Fitting a minibinder to a basic patch on an NrtR protein

How can a small helical protein hold on to a surface crowded with positive charge? Arginine and lysine invite acidic partners, but their long stems also offer nonpolar contact, and a charge buried without a partner is costly. This site combines such side chains with a proline-containing loop. It belongs to the NrtR DNA-binding winged helix domain-containing protein of a Dysgonomonas species.

Target sequence: MVNGEVYHPGFSLDCVIIGYHKNKILILLKKFLNKVWNLPGGFMLAEEKNADEAVKKILRSSIGSDVAFYKQFYLFSDIDREDIDLKKEHMRNTDHEGKEFYQQRFLTLGYYAFVRYEDIELPSNYKWFDWEELPPLYSDHKSIIERAIKLIRVIDEYIPIGYGMLPKKFTMTELRNIHEALHGTILDRRNFQRKVLSTGAVVKLDECKNVKTYPKPILFQYNLDKFNKLVPFL

Starting binder sequence: MDEKFEKIFEEYLKEGKSLDDFEKEMEKLYDEFKEELLKNGFNEDSEEFKELLSDQADRAVDAIMEYEEALAKKKK

Folding the sequences together gives this model.
């Protein structure tokens, strides 16, 4: 139907790709129609096994590498969610088969994903934005981002968020900085460390960070077996 | 420096010093570390200085939590 492929009609996938840099939670956006920013997204092939497989391809095509952690979180289905004027403009610039496909009412399945900012080399039409300083966004994409952040803040009360955004081995400072940026607040060091370690999802290593100063900072890592078991409850 | 840190921990635990006493020693080491950085020309407004202090504070918190746990085990 589109480029010789058949997609599930009226169904799309949109990814809130989240990174961390210099005390900011960052959202990856793509330029649409040279006018407006939107979430990296796409469609599910009629023959694809499930939505996760479609999103895996979308994420890889968007950032050039596999993403270790992504989750579906909500189906956005409001009848008035789409920007009618921009949709009409897009359809005017597509062929007959594209017009037939895009004229449909679209529901979109939201995903969030964590990536390491330092590992991503962006194509020219992509840009990182501070989640608190988002540009004007296509359709309901601002609402999609806001719901993802709200959900992640709730998850963080039970499972310390940071996996995928940190190097494999990290310091407590690095982990706490992400949490402070996520919540927009300063966290008590002792309470934070006690809470994080009590989950079993983050474990202290016998290793220290290679720096010249003493005493050297202790390194930590995620216990993936524990982390993955906790995530399904949310 | 890790040796100095471990030596203080072991000496305090052996002598049965309180958690408060250990916390005060960790604060002293933090203050000494900060003063050493300033003497070596670090800019206290730089991100590097702030990160080094934050890492040192976290190291102190870890040591305090370990000492508290060690004291609890000796009373069993």
């Amino acid at each position: 139907m589109v480029n010789g492929e058949v997609y599930h009609p009226g169904f799309s996938l949109d990814c809130v790709i989240i990174g961390y840099h210099k005390n900011k939670i960052l959202i990856l956006l793509k330029k649409f129609l040279n006018k407006v920013w939107n979430l990296p997204g796409g469609f599910m092939l009629a023959e694809e096994k499930n939505a996760d497989e479609a999103v895996k391809k979308i994420l890889r095509s968007s950032i050039g590498s596999d993403v270790a952690f992504y989750k579906q979180f909500y189906l956005f289905s409001d009848i008035d969610r789409e920007d009618i004027d921009l949709k009409k403009e897009h359809m005017r610039n597509t062929d007959h088969e594209g017009k037939e496909f895009y004229q449909q009412r679209f529901l979109t399945l939201g995903y969030y994903a964590f990536v390491r900012y330092e590992d991503i080399e962006l194509p020219s039409n992509y840009k990182w934005f501070d989640w608190e300083e988002l540009p004007p966004l296509y359709s309901d994409h601002k609402s999609i981002i806001e719901r993802a952040i709200k959900l992640i803040r709730v998850i963080d009360e039970y499972i310390p968020i940071g996996y995928g955004m940190l190097p494999k081995k990290f310091t407590m400072t690095e982990l706490r900085n992400i949490h402070e940026a996520l919540h927009g607040t300063i966290l008590d060091r002792r309470n934070f460390q006690r809470k994080v370690l009590s989950t079993g999802a983050v474990v202290k290593l016998d290793e220290c960070k290679n720096v010249k100063t003493y005493p050297k900072p202790i390194l930590f890592q995620y216990n993936l077996d524990k982390f993955n078991k906790l995530v399904p409850f949310l | 420096m890790d040796e100095k840190f471990e030596k203080i921990f072991e000496e305090y635990l052996k002598e049965g010093k309180s958690l408060d006493d250990f916390e005060k020693e960790m604060e002293k080491l933090y203050d000494e570390f900060k003063e050493e950085l300033l003497k070596n020309g670090f800019n206290e407004d730089s991100e590097e200085f702030k990160e080094l202090l934050s890492d040192q504070a976290d190291r102190a918190v870890d040591a305090i939590m370990e000492y508290e746990e060690a004291l609890a085990k000796k009373k069993k």

All structures here are computed, and each sequence change is judged by a model's assessment of the interface rather than by experiment. Residues numbered up to 76 below are the binder's, and those from 171 upward are the target's. The binder's third helix lies across the site, facing Thr173, Arg176, Arg189, Arg190 and Arg194, as well as the loop around Pro215. Each step makes several substitutions in the template, meaning the best design so far.

1. What happens with D2N, F5H and E66A? Asp2 grazes Pro215 and Lys216, Phe5 rests on Pro215, and Glu66 forms a salt bridge with Lys204. The predicted effect is neutral, and the template stays. Asn2 reaches Tyr214, His5 only brushes Pro215, and Ala66 leaves the interface. The lost bridge may be dispensable, or offset by gains such as a new hydrogen bond from Arg59 to the Lys216 backbone.

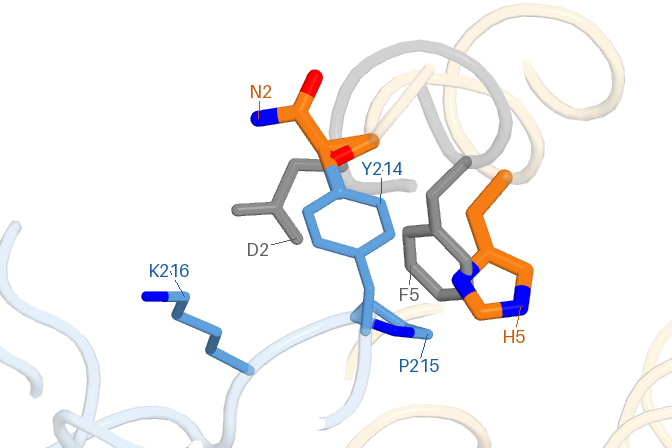
D2N and F5H near Tyr214, Pro215 and Lys216, with old side chains in gray, new ones in orange and target residues in blue. Dashes in these pictures mark polar contacts in a single prediction; the text counts only contacts that most of the models share.

2. How does the binder fare with D55N, D58Q and V61F? Asp55 hydrogen-bonds to Thr173 and touches Pro217. Asp58 lies against Met172, bonds to the backbone and side chain of Thr173, and pairs with Arg176 and Arg189, while Val61 contacts Arg189 and Arg190. The predicted effect is strongly negative. The model cannot place this variant reliably, so its contacts are unknown. Removing acids from a basic site is a plausible cause, as is the bulk of phenylalanine.

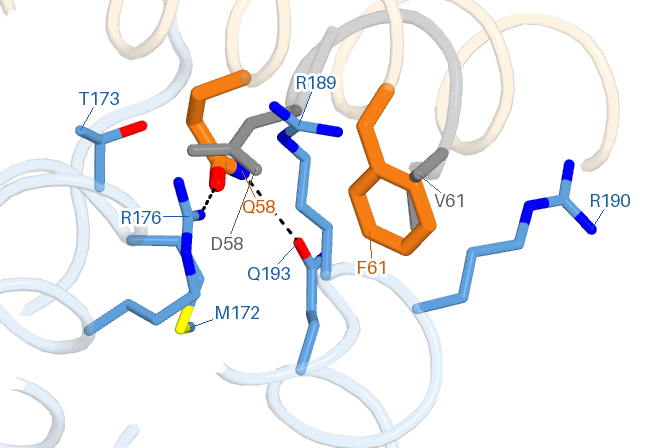
D58Q and V61F with Met172, Thr173, Arg176, Arg189 and Arg190.

3. What follows from M1F, D55I and D58S? Met1 touches Tyr214 and Pro215, and both aspartates bond to Thr173, with Asp58 also bridging the arginines. The result is a large negative predicted effect, again without a dependable binding geometry. Serine is short and uncharged and isoleucine's side chain cannot hydrogen-bond, so the network around Thr173 probably fails.

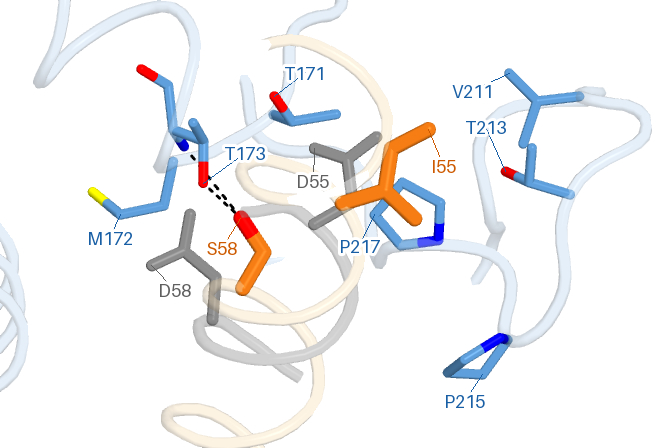
D58S and D55I with Met172, Thr173, Pro215 and Pro217.

4. What do A57Q, R59M and M65L do? Ala57 touches Arg189, Arg59 lies against Pro215 and Ile218, and Met65 spans Arg190, Gln193 and Arg194. The predicted effect is strongly positive, and this design becomes the template. Gln57 adds a hydrogen bond to Arg189, Met59 covers the loop from Pro215 through Ile218, and Leu65 keeps its predecessor's partners. Methionine plausibly suits the prolines and isoleucine while removing a positive charge from a basic neighborhood, though the three substitutions cannot be credited separately.

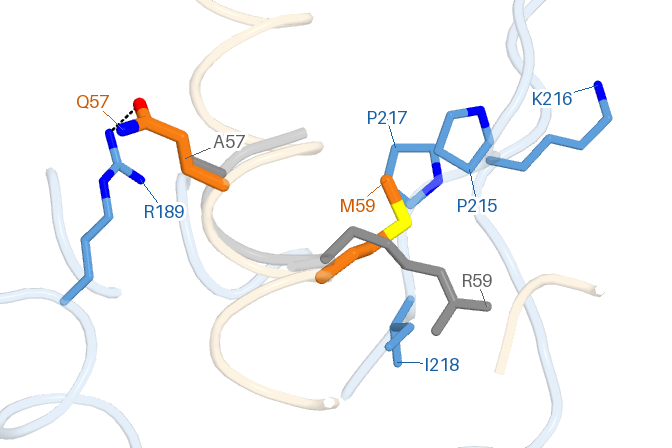
R59M and A57Q with Arg189 and the loop from Pro215 to Ile218.

5. Where do E23I, M59R and L65I lead? Glu23 pairs with Arg190, Met59 lines the proline loop, and Leu65 sits among Arg190, Gln193 and Arg194. Here the predicted effect is negative, so the template is kept. Ile23 only skims Arg190, Arg59 loses the contacts with Lys216 and Pro217, and Ile65 retains the same neighbors. The missing salt bridge and thinner loop coverage could each contribute.

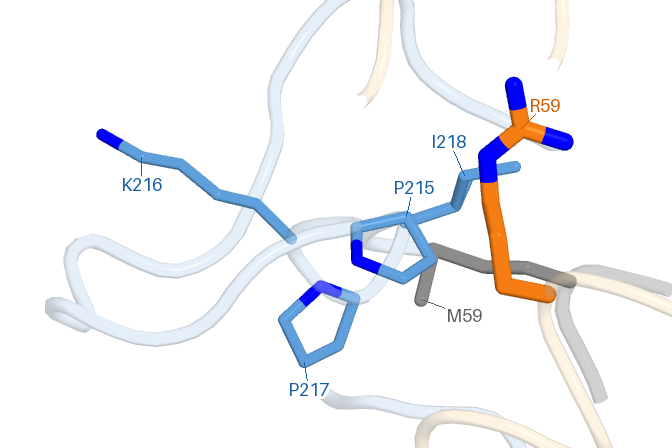
M59R beside Pro215, Lys216, Pro217 and Ile218.

6. What comes of Q57F, D58Q and L65E? Gln57 bonds to Arg189, Asp58 links Thr173, Arg176 and Arg189, and Leu65 lies by Arg190 and Arg194. The predicted effect is sharply negative, and no trustworthy arrangement of the complex emerges. As in steps 2 and 3, Asp58 is gone, which makes its loss a leading suspect. An acid at position 65 does not appear to make up for it.

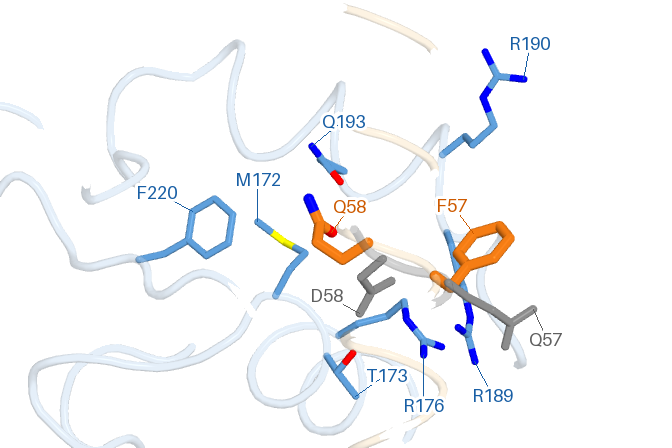
D58Q and Q57F with Met172, Thr173, Arg176 and Arg189.

7. How does the interface respond to E10K, M59R and L65Y? Glu10 has no lasting contact with the target, Met59 covers the loop, and Leu65 meets Arg190, Gln193 and Arg194. A strongly negative predicted effect follows. Lys10 stays clear, Arg59 bonds to the Lys216 backbone but otherwise keeps only Ile218, and Tyr65 merely grazes Arg194. The Glu51–Lys209 bridge and Asp62–Gln193 bond also vanish. The ring may fit poorly where leucine sat, and added positive charge probably does not help.

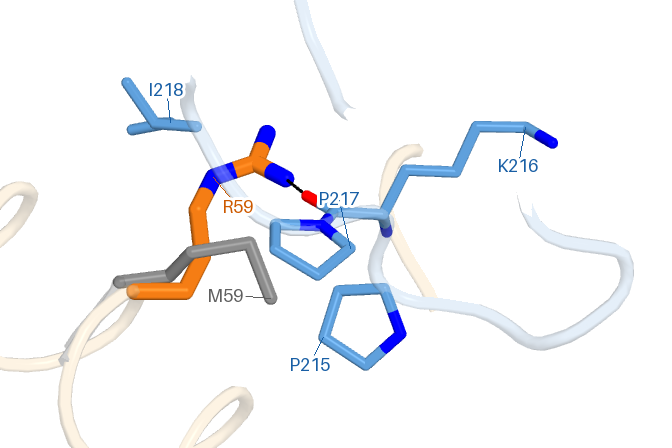
M59R with the target's loop from Pro215 to Ile218.

8. What about L37M, E51K and E68R? Leu37 brushes Thr213, Glu51 pairs with Lys209 while sitting near the like-charged Glu174, and Glu68 pairs with Arg194. Together the substitutions have a large negative predicted effect. Met37 loses touch with the target, and Lys51 gains a bridge to Glu174 but now faces Lys209. Arg68 sits close to Arg190 and Arg194, so repulsion likely outweighs the new pairing.

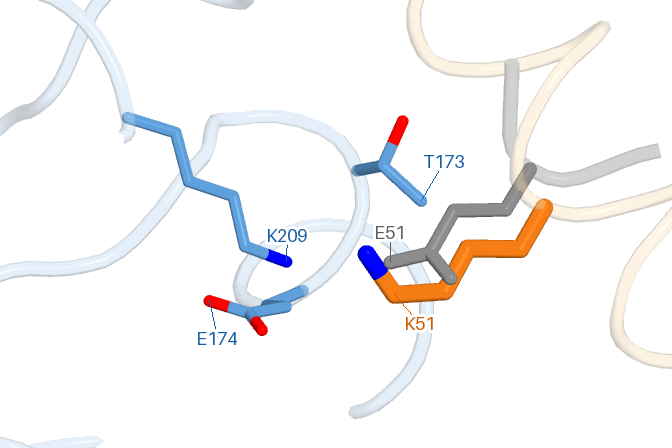
E51K with Thr173, Glu174 and Lys209.

9. What is the result of E23Q, F42W and E68N? Glu23 and Glu68 form salt bridges with Arg190 and Arg194 respectively, and Phe42 lightly touches Thr213. The predicted effect is negative by a wide margin. Trp42 still only grazes Thr213, Gln23 is left skimming Arg190, Asn68 disengages, and Leu65 loses Arg194. Since amides preserve polarity but lack charge, this suggests that at least one of these acids matters for its charge.

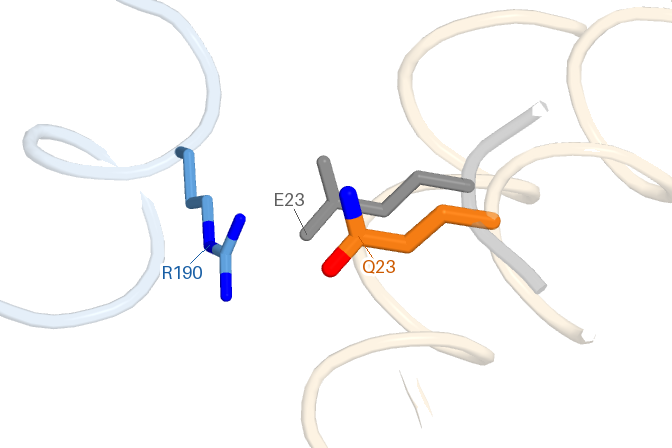
E23Q beside Arg190.

10. How do Q57S, V61I and L65D play out? Gln57 bonds to Arg189, Val61 contacts Arg189, Arg190 and Gln193, and Leu65 occupies the neighboring patch. The predicted effect proves strongly negative. Ser57 loses the hydrogen bond and Ile61 loses Gln193. Asp65 bridges to Arg190 and Arg194, but the bridges from Glu23 and Glu68 disappear, along with the Asp62–Gln193 bond. The new acid seems to compete for arginines that already have partners while giving up nonpolar contact.

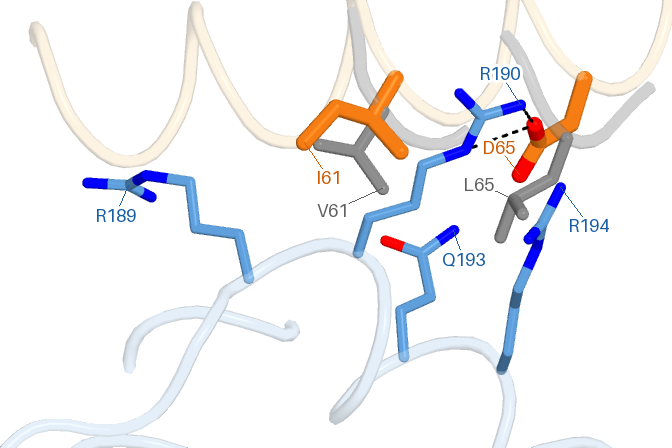
V61I and L65D with Arg189, Arg190, Gln193 and Arg194.

11. What happens with D2S, F5Q and Q56N? In the template, Asp2, Phe5 and Gln56 all rest against Pro215. The predicted effect is positive, and this design takes over as the template. Ser2 keeps its contact, Gln5 withdraws, and Asn56 only brushes the proline, while Phe33 extends its reach to Thr213 and Tyr214. Less crowding may let the loop settle against Phe33, though the contacts do not fully explain the gain.

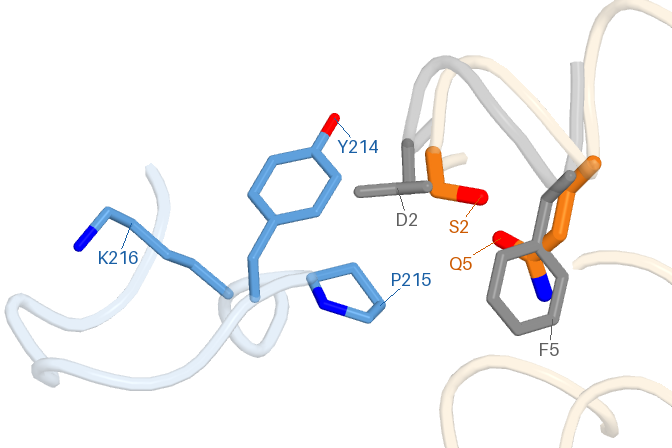
D2S and F5Q near Tyr214, Pro215 and Lys216.

12. What do F33K, L37Q and L65Q bring? Phe33 lies along Thr213, Tyr214 and Pro215, Leu37 grazes Thr213, and Leu65 contacts Arg190, Gln193 and Arg194. The predicted effect is heavily negative. Lys33 and Gln37 both hydrogen-bond to the Tyr214 backbone, and Lys33 retains Pro215, but Gln65 only skims Gln193, Arg194 and Leu197. The new bonds apparently fail to repay the loss of hydrophobic contact.

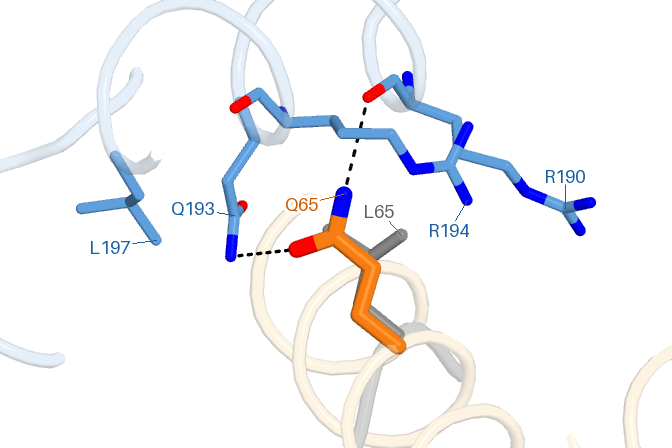
L65Q with Arg190, Gln193, Arg194 and Leu197.

13. How does the design respond to E51Y, N56W and D58Y? Glu51 pairs with Lys209, Asn56 brushes Pro215, and Asp58 ties Thr173 to Arg176 and Arg189. The predicted effect is strongly negative. Tyr51 bonds to Glu174, Trp56 meets Tyr214 and Pro215, and Tyr58 spreads over the aspartate's former partners and Gln193. Yet the salt bridges and hydrogen bonds at position 58 are gone, as is the Ser54–Arg176 bond. Broad aromatic contact seems a poor replacement for that polar network.

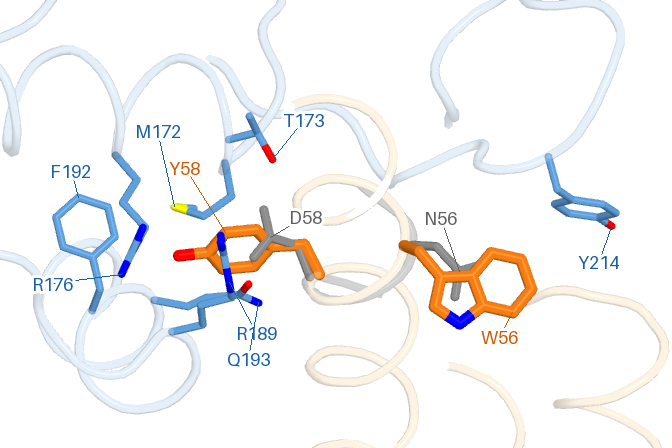
D58Y and N56W with Met172, Thr173, Arg176, Arg189, Gln193 and Tyr214.

14. Where do K4F, E51M and D55E leave the design? Lys4 makes no consistent contact, Glu51 sits between Lys209 and Glu174, and Asp55 bonds to Thr173 and touches Pro217. The predicted effect is negligible, and the template stands. Phe4 finds Tyr214, and Met51 rests on Thr173. The longer Glu55 bonds to Thr171 and takes over the Lys209 bridge, but also inherits the proximity to Glu174. Attraction and repulsion may simply have moved together.

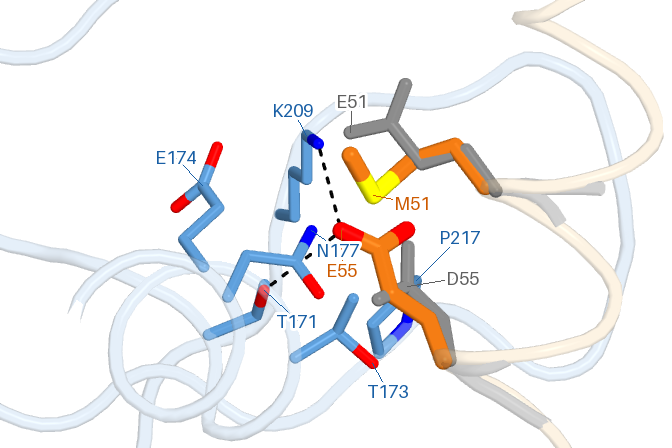
D55E and E51M with Thr171, Thr173, Glu174, Lys209 and Pro217.

15. What is the outcome of E6K, E51M and K76Q? Glu6 and Lys76 have no regular target partners, while Glu51 has both Lys209 and Glu174 nearby. The predicted effect is neutral, so nothing carries forward. Lys6 and Gln76 remain outside the interface, and Met51 again touches Thr173. With position 55 unchanged, this suggests that the Glu51 bridge is expendable, perhaps because repulsion from Glu174 leaves with it.

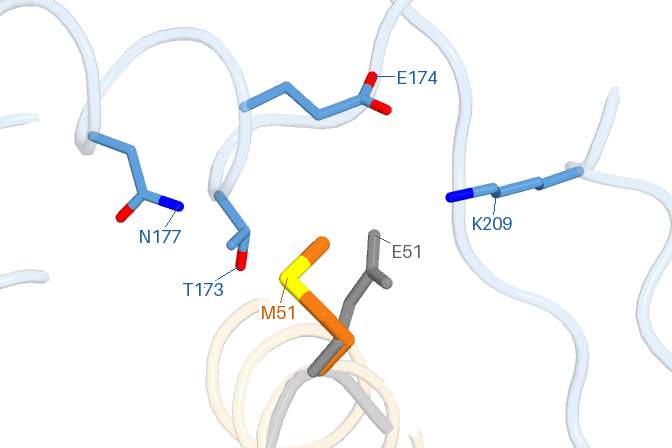
E51M with Thr173, Glu174, Asn177 and Lys209.

16. What follows from D55E, Q57A and E69D? Asp55 bonds to Thr173, Gln57 bonds to Arg189, and Glu69 has no persistent contact. There is essentially no predicted effect, and the template is retained. Glu55 pairs with Lys209 near Glu174, Ala57 touches Arg189 without a hydrogen bond, and Asp69 stays uninvolved. Unless Glu55 masks a loss, the gain in step 4 probably owes more to positions 59 and 65 than to Gln57.

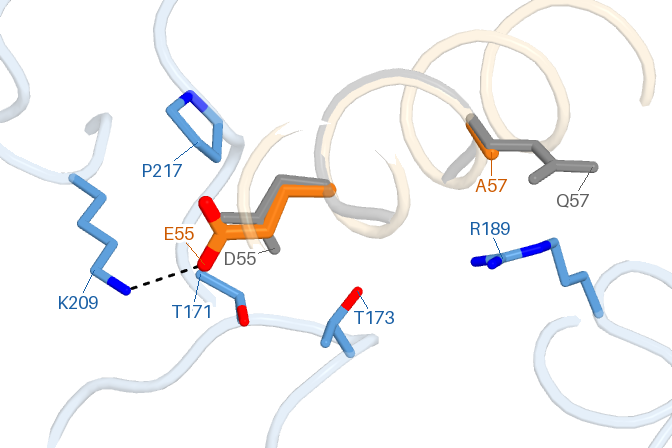
D55E and Q57A with Thr171, Thr173, Arg189, Lys209 and Pro217.

The best design overall is the template from step 11, carrying A57Q, R59M and M65L along with D2S, F5Q and Q56N. Its interface is modelled with confidence, and the predicted effect relative to the start is strongly positive.

Final binder sequence: MSEKQEKIFEEYLKEGKSLDDFEKEMEKLYDEFKEELLKNGFNEDSEEFKELLSDNQDMAVDAILEYEEALAKKKK

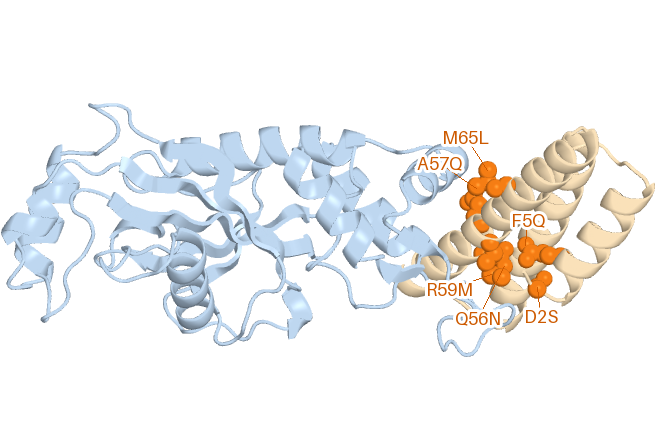
The final complex, with the target in pale blue, the binder in pale orange and side chains that differ from the start as orange spheres.

What, then, does this target want? The predictions favor a polar core in which Asp58, supported by Ser54, engages Thr173, Arg176 and Arg189. Every design lacking Asp58 fares much worse, although it is never replaced alone. The predictions also favor an acid at position 55, either aspartate or glutamate, and keeping Glu23 and Glu68 opposite Arg190 and Arg194. Asp62, never varied, adds links to Gln193 and Lys204.

Around these charges, the predictions favor nonpolar side chains: Met59 and Phe33 along the proline loop, and Val61 and Leu65 against the arginines and Gln193. Position 51 tolerates methionine, position 57 accepts alanine or glutamine, and Glu66 appears optional. The modelled results argue against positive charge at positions 59 and 68, polar or aromatic residues at 65, and giving up the Asp58 network for a larger contact surface.